Designing a minibinder against SpoVG

The site on SpoVG, a putative septation protein from Bacillota, mixes exposed hydrophobic side chains with charged ones across several strands and loops. A binder has to cover the greasy parts while compensating any polar groups it takes out of water.

Target sequence: MNITDIRIRKLLHDGRLRAVVSITVDDLLAIHDIKVIEGPTRLFVAMPSRREENGTFRDVVHPISAQAREYMETAILEAYEREVALHQEELEETAPEE

Starting binder, 85 residues in three helices: PSRREYLRRIRRILRRVRRLARLFQGSTFFRDFYDFIMEKYNELLTDRSLSDAQFAATATLVLQYANFFLRAARMEIEEADEANQ

Here is the predicted structure of the unmutated complex.
């Protein structure tokens, strides 16, 4: 399994939701509505979930092994950090010269 | 705060965490947080080698993650309720 594309669909900075992310797996399958969430000590990745008829919540999709979970989380967080860094550089480059 | 006071605070918040966790048993995100919280709480109960400073740090971490769990769970519930409107 290879993540072949990661797109940061939204960058957010107000609250604990930091990003909404889409990924493509093996150039074949797109997964939408992955969230980057700021926890108390680090960032975490939440897979898309849905409320079932009985009122409980269930993942629409999730990694089924610890290795897959770690790979996905690491790849997504690295892409997020890169996007944040680029966004920060853009703000500094366009700052008023006055 | 004393060790007993930390444990009293943790037990109180964990009652709320356990109730909400029942709604999220199918969510790997909330299951992983629940497991982490319980692992750290068990360290406070069983690890006799913790200094007072180490105990306080771990207890604070448990309280922080328990509060995060409650807020994140409520946010998910609110989003689901809004989607039904």
């Amino acid at each position: 399994m290879n993540i072949t594309d990661i797109r940061i669909r939204k960058l957010l900075h107000d609250g604990r939701l930091r990003a909404v992310v889409s990924i493509t797996v093996d150039d074949l399958l797109a997964i939408h509505d992955i969230k980057v969430i700021e926890g108390p000590t680090r960032l975490f990745v939440a897979m898309p979930s849905r409320r079932e008829e009985n009122g409980t919540f269930r993942d629409v999709v999730h990694p089924i092994s610890a290795q897959a979970r770690e790979y996905m989380e690491t790849a997504i967080l690295e892409a997020y950090e890169r996007e944040v860094a680029l966004h920060q550089e853009e703000l500094e480059e366009t700052a008023p010269e006055e | 705060p004393s060790r007993r006071e930390y444990l009293r605070r943790i037990r109180r918040i964990l009652r709320r965490v356990r109730r909400l966790a029942r709604l999220f048993q199918g969510s790997t995100f909330f299951r992983d947080f629940y497991d982490f919280i319980m692992e750290k709480y068990n360290e406070l109960l069983t690890d006799r080698s913790l200094s007072d400073a180490q105990f306080a740090a771990t207890a604070t971490l448990v309280l922080q993650y328990a509060n995060f769990f409650l807020r994140a769970a409520r946010m998910e519930i609110e989003e689901a309720d809004e989607a039904n409107q």

All structures and outcomes here are computed, with each substitution's effect inferred from a model rather than measured. The starting binder is the current lead until a variant outranks it.

1. With D32F and L61A, the binder likely ranks alongside the current lead. Position 32 in helix 2 trades a salt bridge with target R69 for contact with target F44, which may be an even exchange. L61 in helix 3 only grazes target T41, so alanine gives up little. Neither substitution is kept.

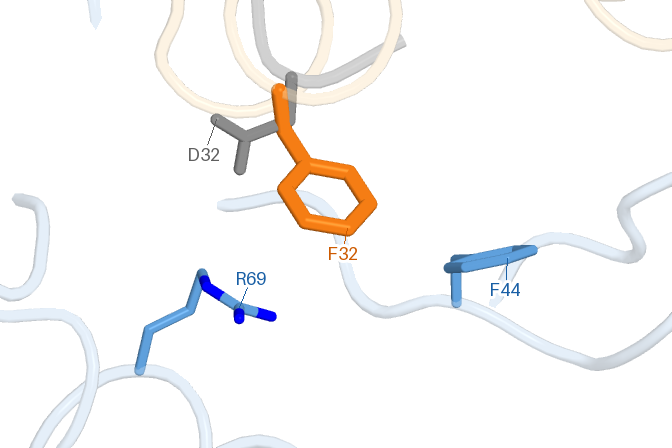
D32F beside target F44 and R69, with the old side chain in gray, the new one in orange and target residues in blue. The close-ups each come from a single predicted structure, whose polar contacts are dashed; the text follows the consensus of the predictions, so the two can differ.

2. Judged against the current lead, L61F with Y65E confers greatly diminished predicted binding. Y65 in helix 3 lies against target P40, T41 and F44 and hydrogen-bonds to T41, whereas glutamate retains only the proline contact. F61 does reach target T41, but replacing an aromatic ring with a charge beside a largely nonpolar patch probably outweighs that.

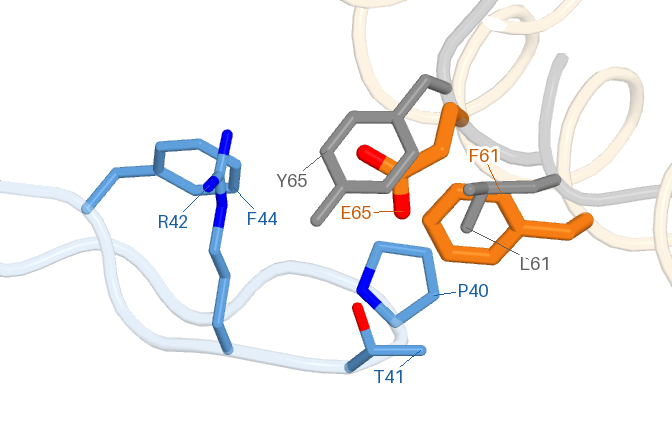
Y65E and L61F with target P40, T41, R42 and F44.

3. Honestly, the S27T, Y65N variant looks like a step backward in the model. T27, in the loop after helix 1, sits more snugly against target F57 and R58 than serine does. N65, however, loses target T41 and F44 and only skims P40, making it the likelier culprit, though this pair cannot establish that.

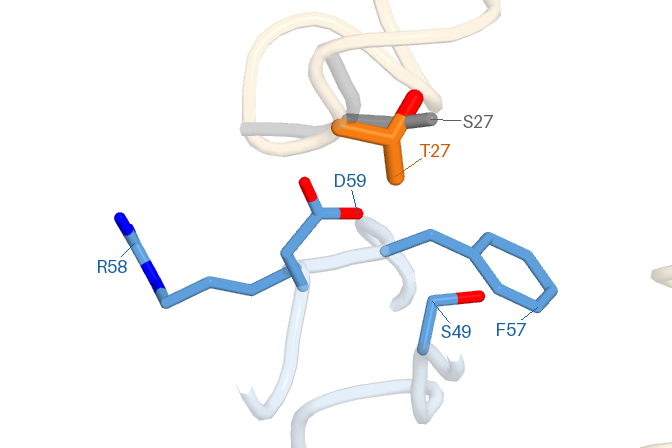
S27T with target S49, F57, R58 and D59.

4. Introduced into helix 3, A80V gives a predicted affinity that is compromised. Both alanine and valine contact target R51 and F57, and binder E76 even gains a hydrogen bond to target S49, so the contacts don't explain the drop. Valine's branched shape or poorer helix propensity might be responsible.

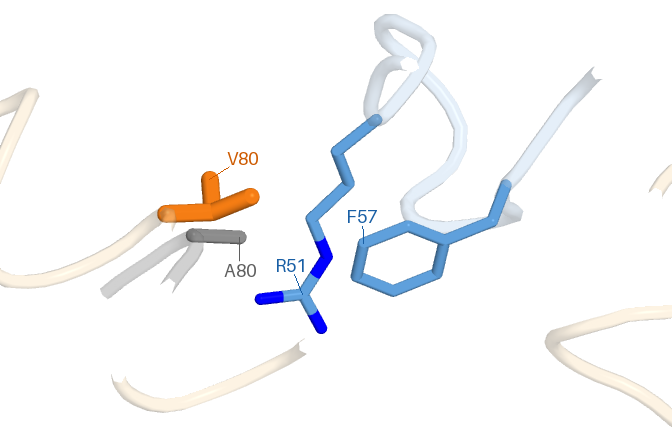
A80V beside target R51 and F57.

5. With F24D and E76K, the binder likely ranks far below the current lead. In the lead, F24 in helix 1 rests against target F57, and E76 in helix 3 forms a salt bridge with target K35. The variant cannot be placed reliably, so its contacts are unknown. Losing aromatic contact and putting lysine near lysine are both plausible costs.

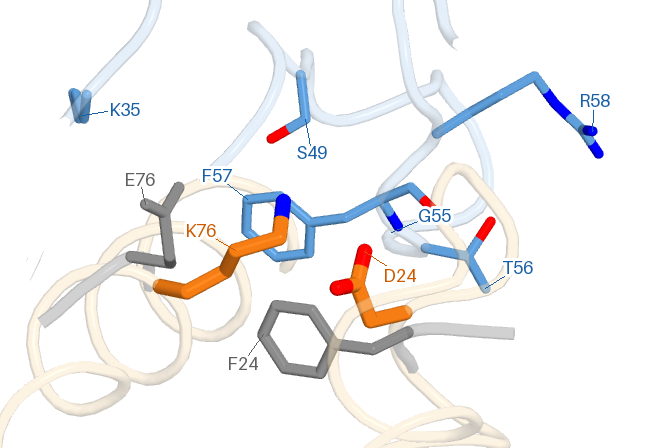
E76K and F24D laid onto the earlier design's pose, with target residues including K35 and F57.

6. Against the current lead, G26D with I77D confers essentially no change in predicted binding. Loop residue D26 gains a salt bridge with target R58 and keeps the backbone hydrogen bond to target D59, but loses the one to F57. D77 in helix 3 still touches target F57 and pairs with R51. Desolvation and the lost backbone bond may cancel those gains, and the lead stands.

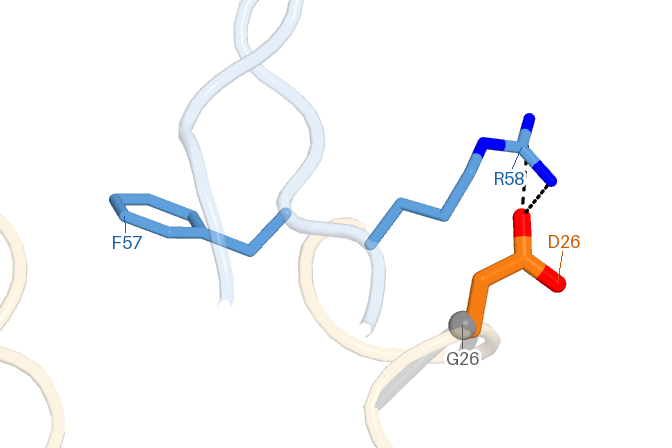
G26D beside target F57 and R58.

7. The D81L variant looks like a wash in the prediction. Aspartate, near the end of helix 3, forms a salt bridge with target R51, while leucine finds no lasting partner. That bridge apparently contributes little, as is common for ion pairs exposed to water.

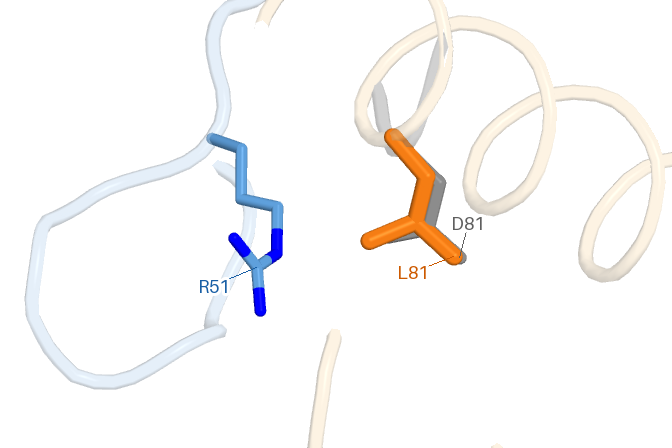
D81L beside target R51.

8. Introduced alone, Y65S gives a lower expected affinity. Serine merely brushes target P40 and loses T41 and F44, and binder Q64 also comes off the proline. A hydroxyl on a short side chain seems unable to replace tyrosine's reach and broad surface.

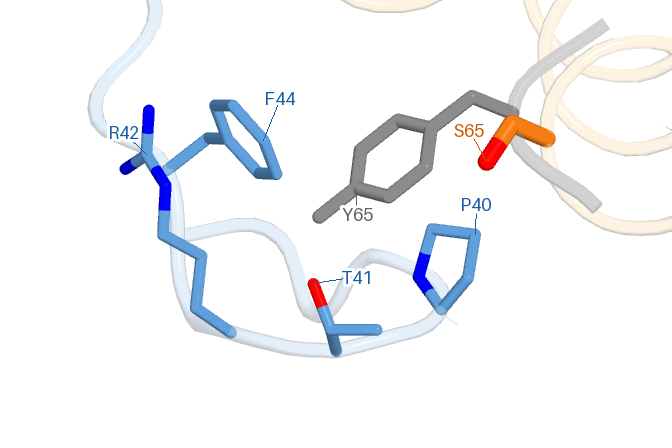
Y65S with target P40, T41, R42 and F44.

9. With L23R and T28S, the binder likely ranks level with the current lead. R23 in helix 1 keeps the backbone bond to target F57 and adds a hydrogen bond to the backbone of target G55, but approaches the like-charged target R51. S28 in helix 2 preserves hydrogen bonding to target D59 while losing contact with H62. The retained hydrogen bonds may be what matters here.

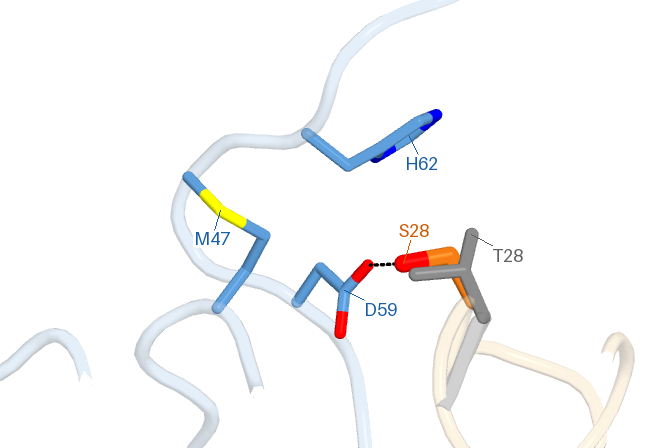
T28S with target M47, D59 and H62.

10. Judged against the current lead, S27Y with D32W leaves modelled binding about the same. Y27 reaches target S49 and F57 and hydrogen-bonds to the backbone of M47, while W32 swaps the bridge with target R69 for contact with F44. Binder G26 loses its backbone bond to target F57, so gains and losses may balance.

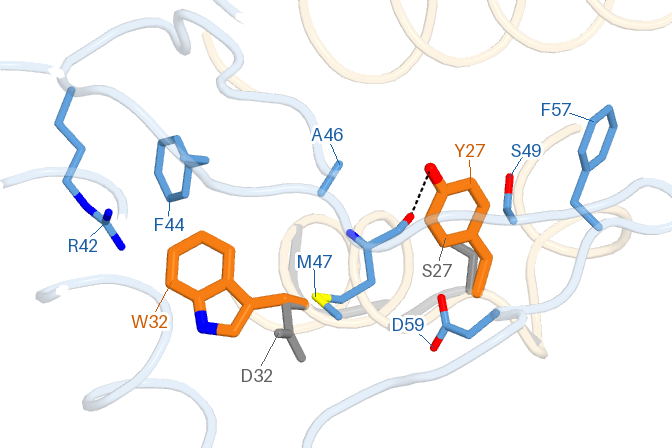
S27Y and D32W with target residues including F44, M47, S49 and F57.

11. The L61Y, Y65H variant looks like a predicted setback. Y61 meets target T41, but H65 holds only target P40, and binder F29 slips off target I37 and V45. The smaller, more polar histidine ring seems a poor stand-in for tyrosine, even with an aromatic neighbor one turn away.

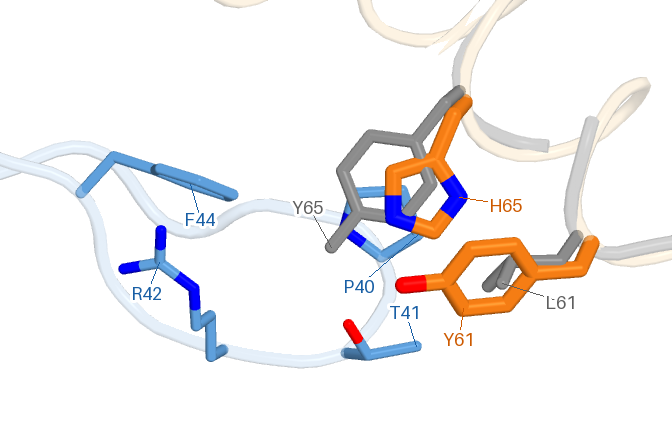
Y65H and L61Y with target P40, T41, R42 and F44.

12. Introduced into the binder, R71E gives a predicted affinity that is improved. The original arginine in helix 3 sits close to target R16, positive against positive. Glutamate instead nestles against that residue and forms a salt bridge, so the gain probably comes from turning repulsion into attraction. This variant becomes the current lead.

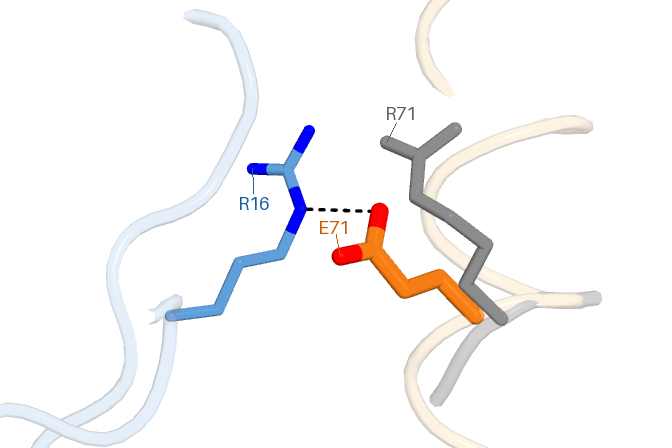
R71E beside target R16.

13. With F68W, the binder likely ranks below the current lead. F68 in helix 3 fits against target R16, I37, G39 and P40. Tryptophan adds a hydrogen bond to the backbone of target E38 but loses I37, and binder Q64 leaves target P40. The larger ring appears to fit this surface less well.

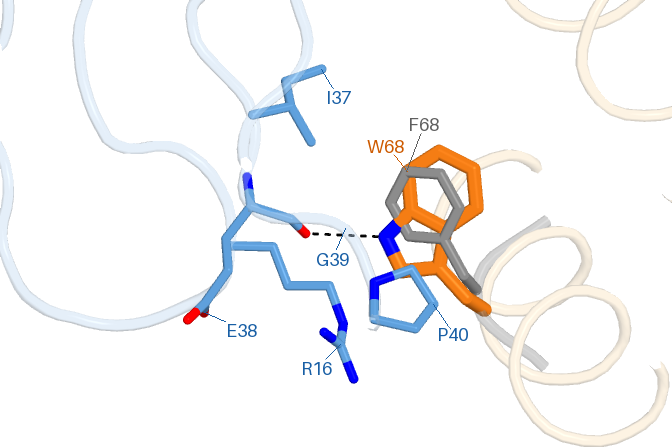
F68W with target R16, I37, E38, G39 and P40.

14. Against the current lead, Y65N confers sharply diminished computed binding. Asparagine touches target P40 but gives up F44 and the hydrogen bond to T41. Here it acts without S27T, which supports the suspicion raised in variant 3, although the background now includes R71E.

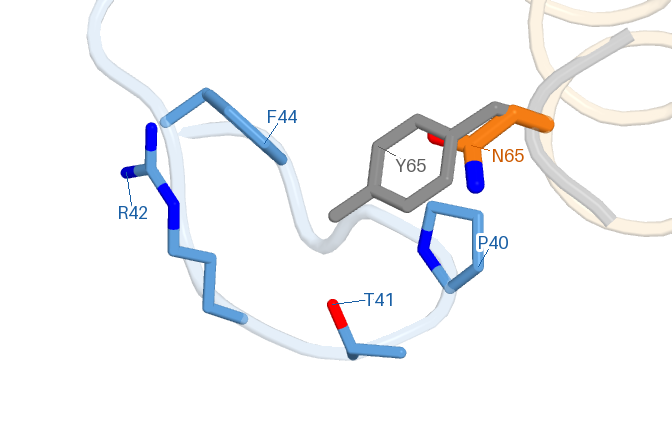
Y65N with target P40, T41, R42 and F44.

15. Honestly, the F33V, E76M variant looks like an improvement in the model. V33 in helix 2 still contacts target F44, and M76 lies along target K35 in place of the salt bridge. Nearby, binder F29 shifts from target V45 to F44, Y65 and F68 gain contact with target T41 and E38 respectively, and E71 sits less closely against target R16. A smaller residue at 33 may let the rings settle, and methionine may suit lysine's hydrocarbon stem, but the effects cannot be separated. Both substitutions join the current lead.

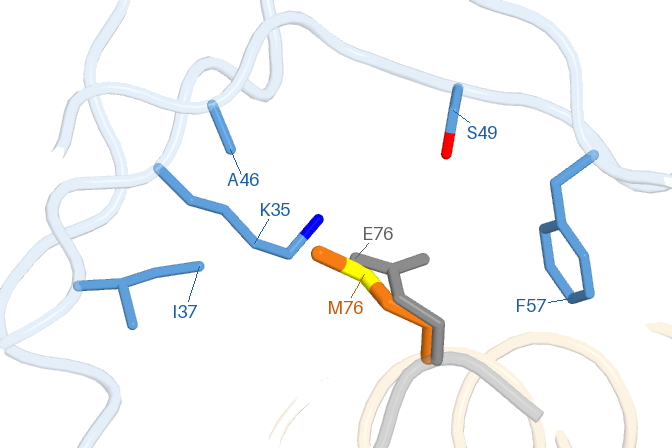
E76M with target K35, I37, A46, S49 and F57.

16. Introduced together, L23R and I77E give an expected affinity that is conserved. R23 again adds a hydrogen bond to the backbone of target G55. E77 pairs with target R51 while staying against F57, which binder M76 now also touches. As in variants 6 and 9, extra polar contacts in this region seem to buy little, and neither substitution is kept.

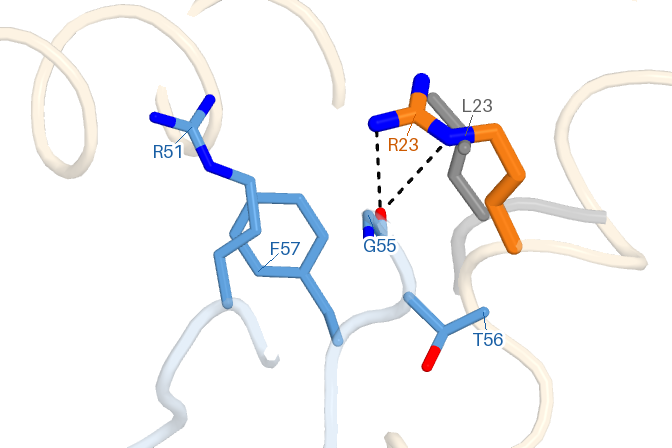
L23R with target R51, G55, T56 and F57.

The best design is variant 15, which carries F33V, R71E and E76M and is predicted to bind far better than the start.

Final sequence: PSRREYLRRIRRILRRVRRLARLFQGSTFFRDVYDFIMEKYNELLTDRSLSDAQFAATATLVLQYANFFLEAARMMIEEADEANQ

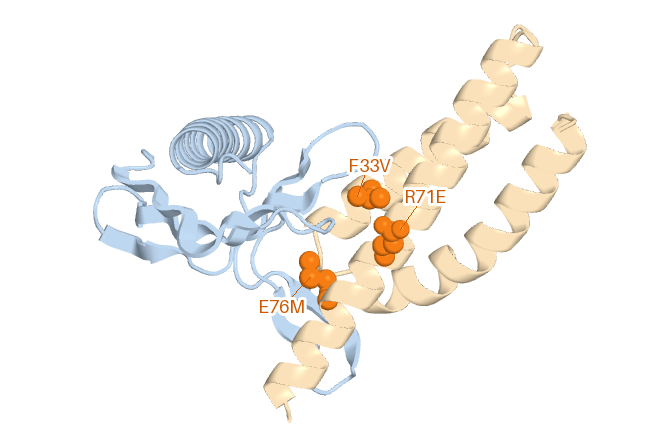
The final complex, with the target in pale blue, the binder in pale orange and side chains that differ from the start as orange spheres.

The predictions favor an aromatic center, with binder F29, Y65 and F68 covering target I37, P40 and F44. Position 65 wants tyrosine, since glutamate, asparagine, serine and histidine all appear in poorer variants, and position 68 prefers phenylalanine to tryptophan. A second patch surrounds target F57 with binder F24, I77 and a small A80, while binder positions 23, 26 and 28 hydrogen-bond to the strand carrying target F57 and D59.

Around these, the predictions favor glutamate at 71 opposite target R16, and valine at 33 together with methionine at 76. They disfavor valine at 80 and the combination of aspartate at 24 with lysine at 76. Adding or removing salt bridges to target R51, R58 or R69 brings little predicted change in the variants tried, so preserving the aromatic fit and avoiding a positive charge beside target R16 come first.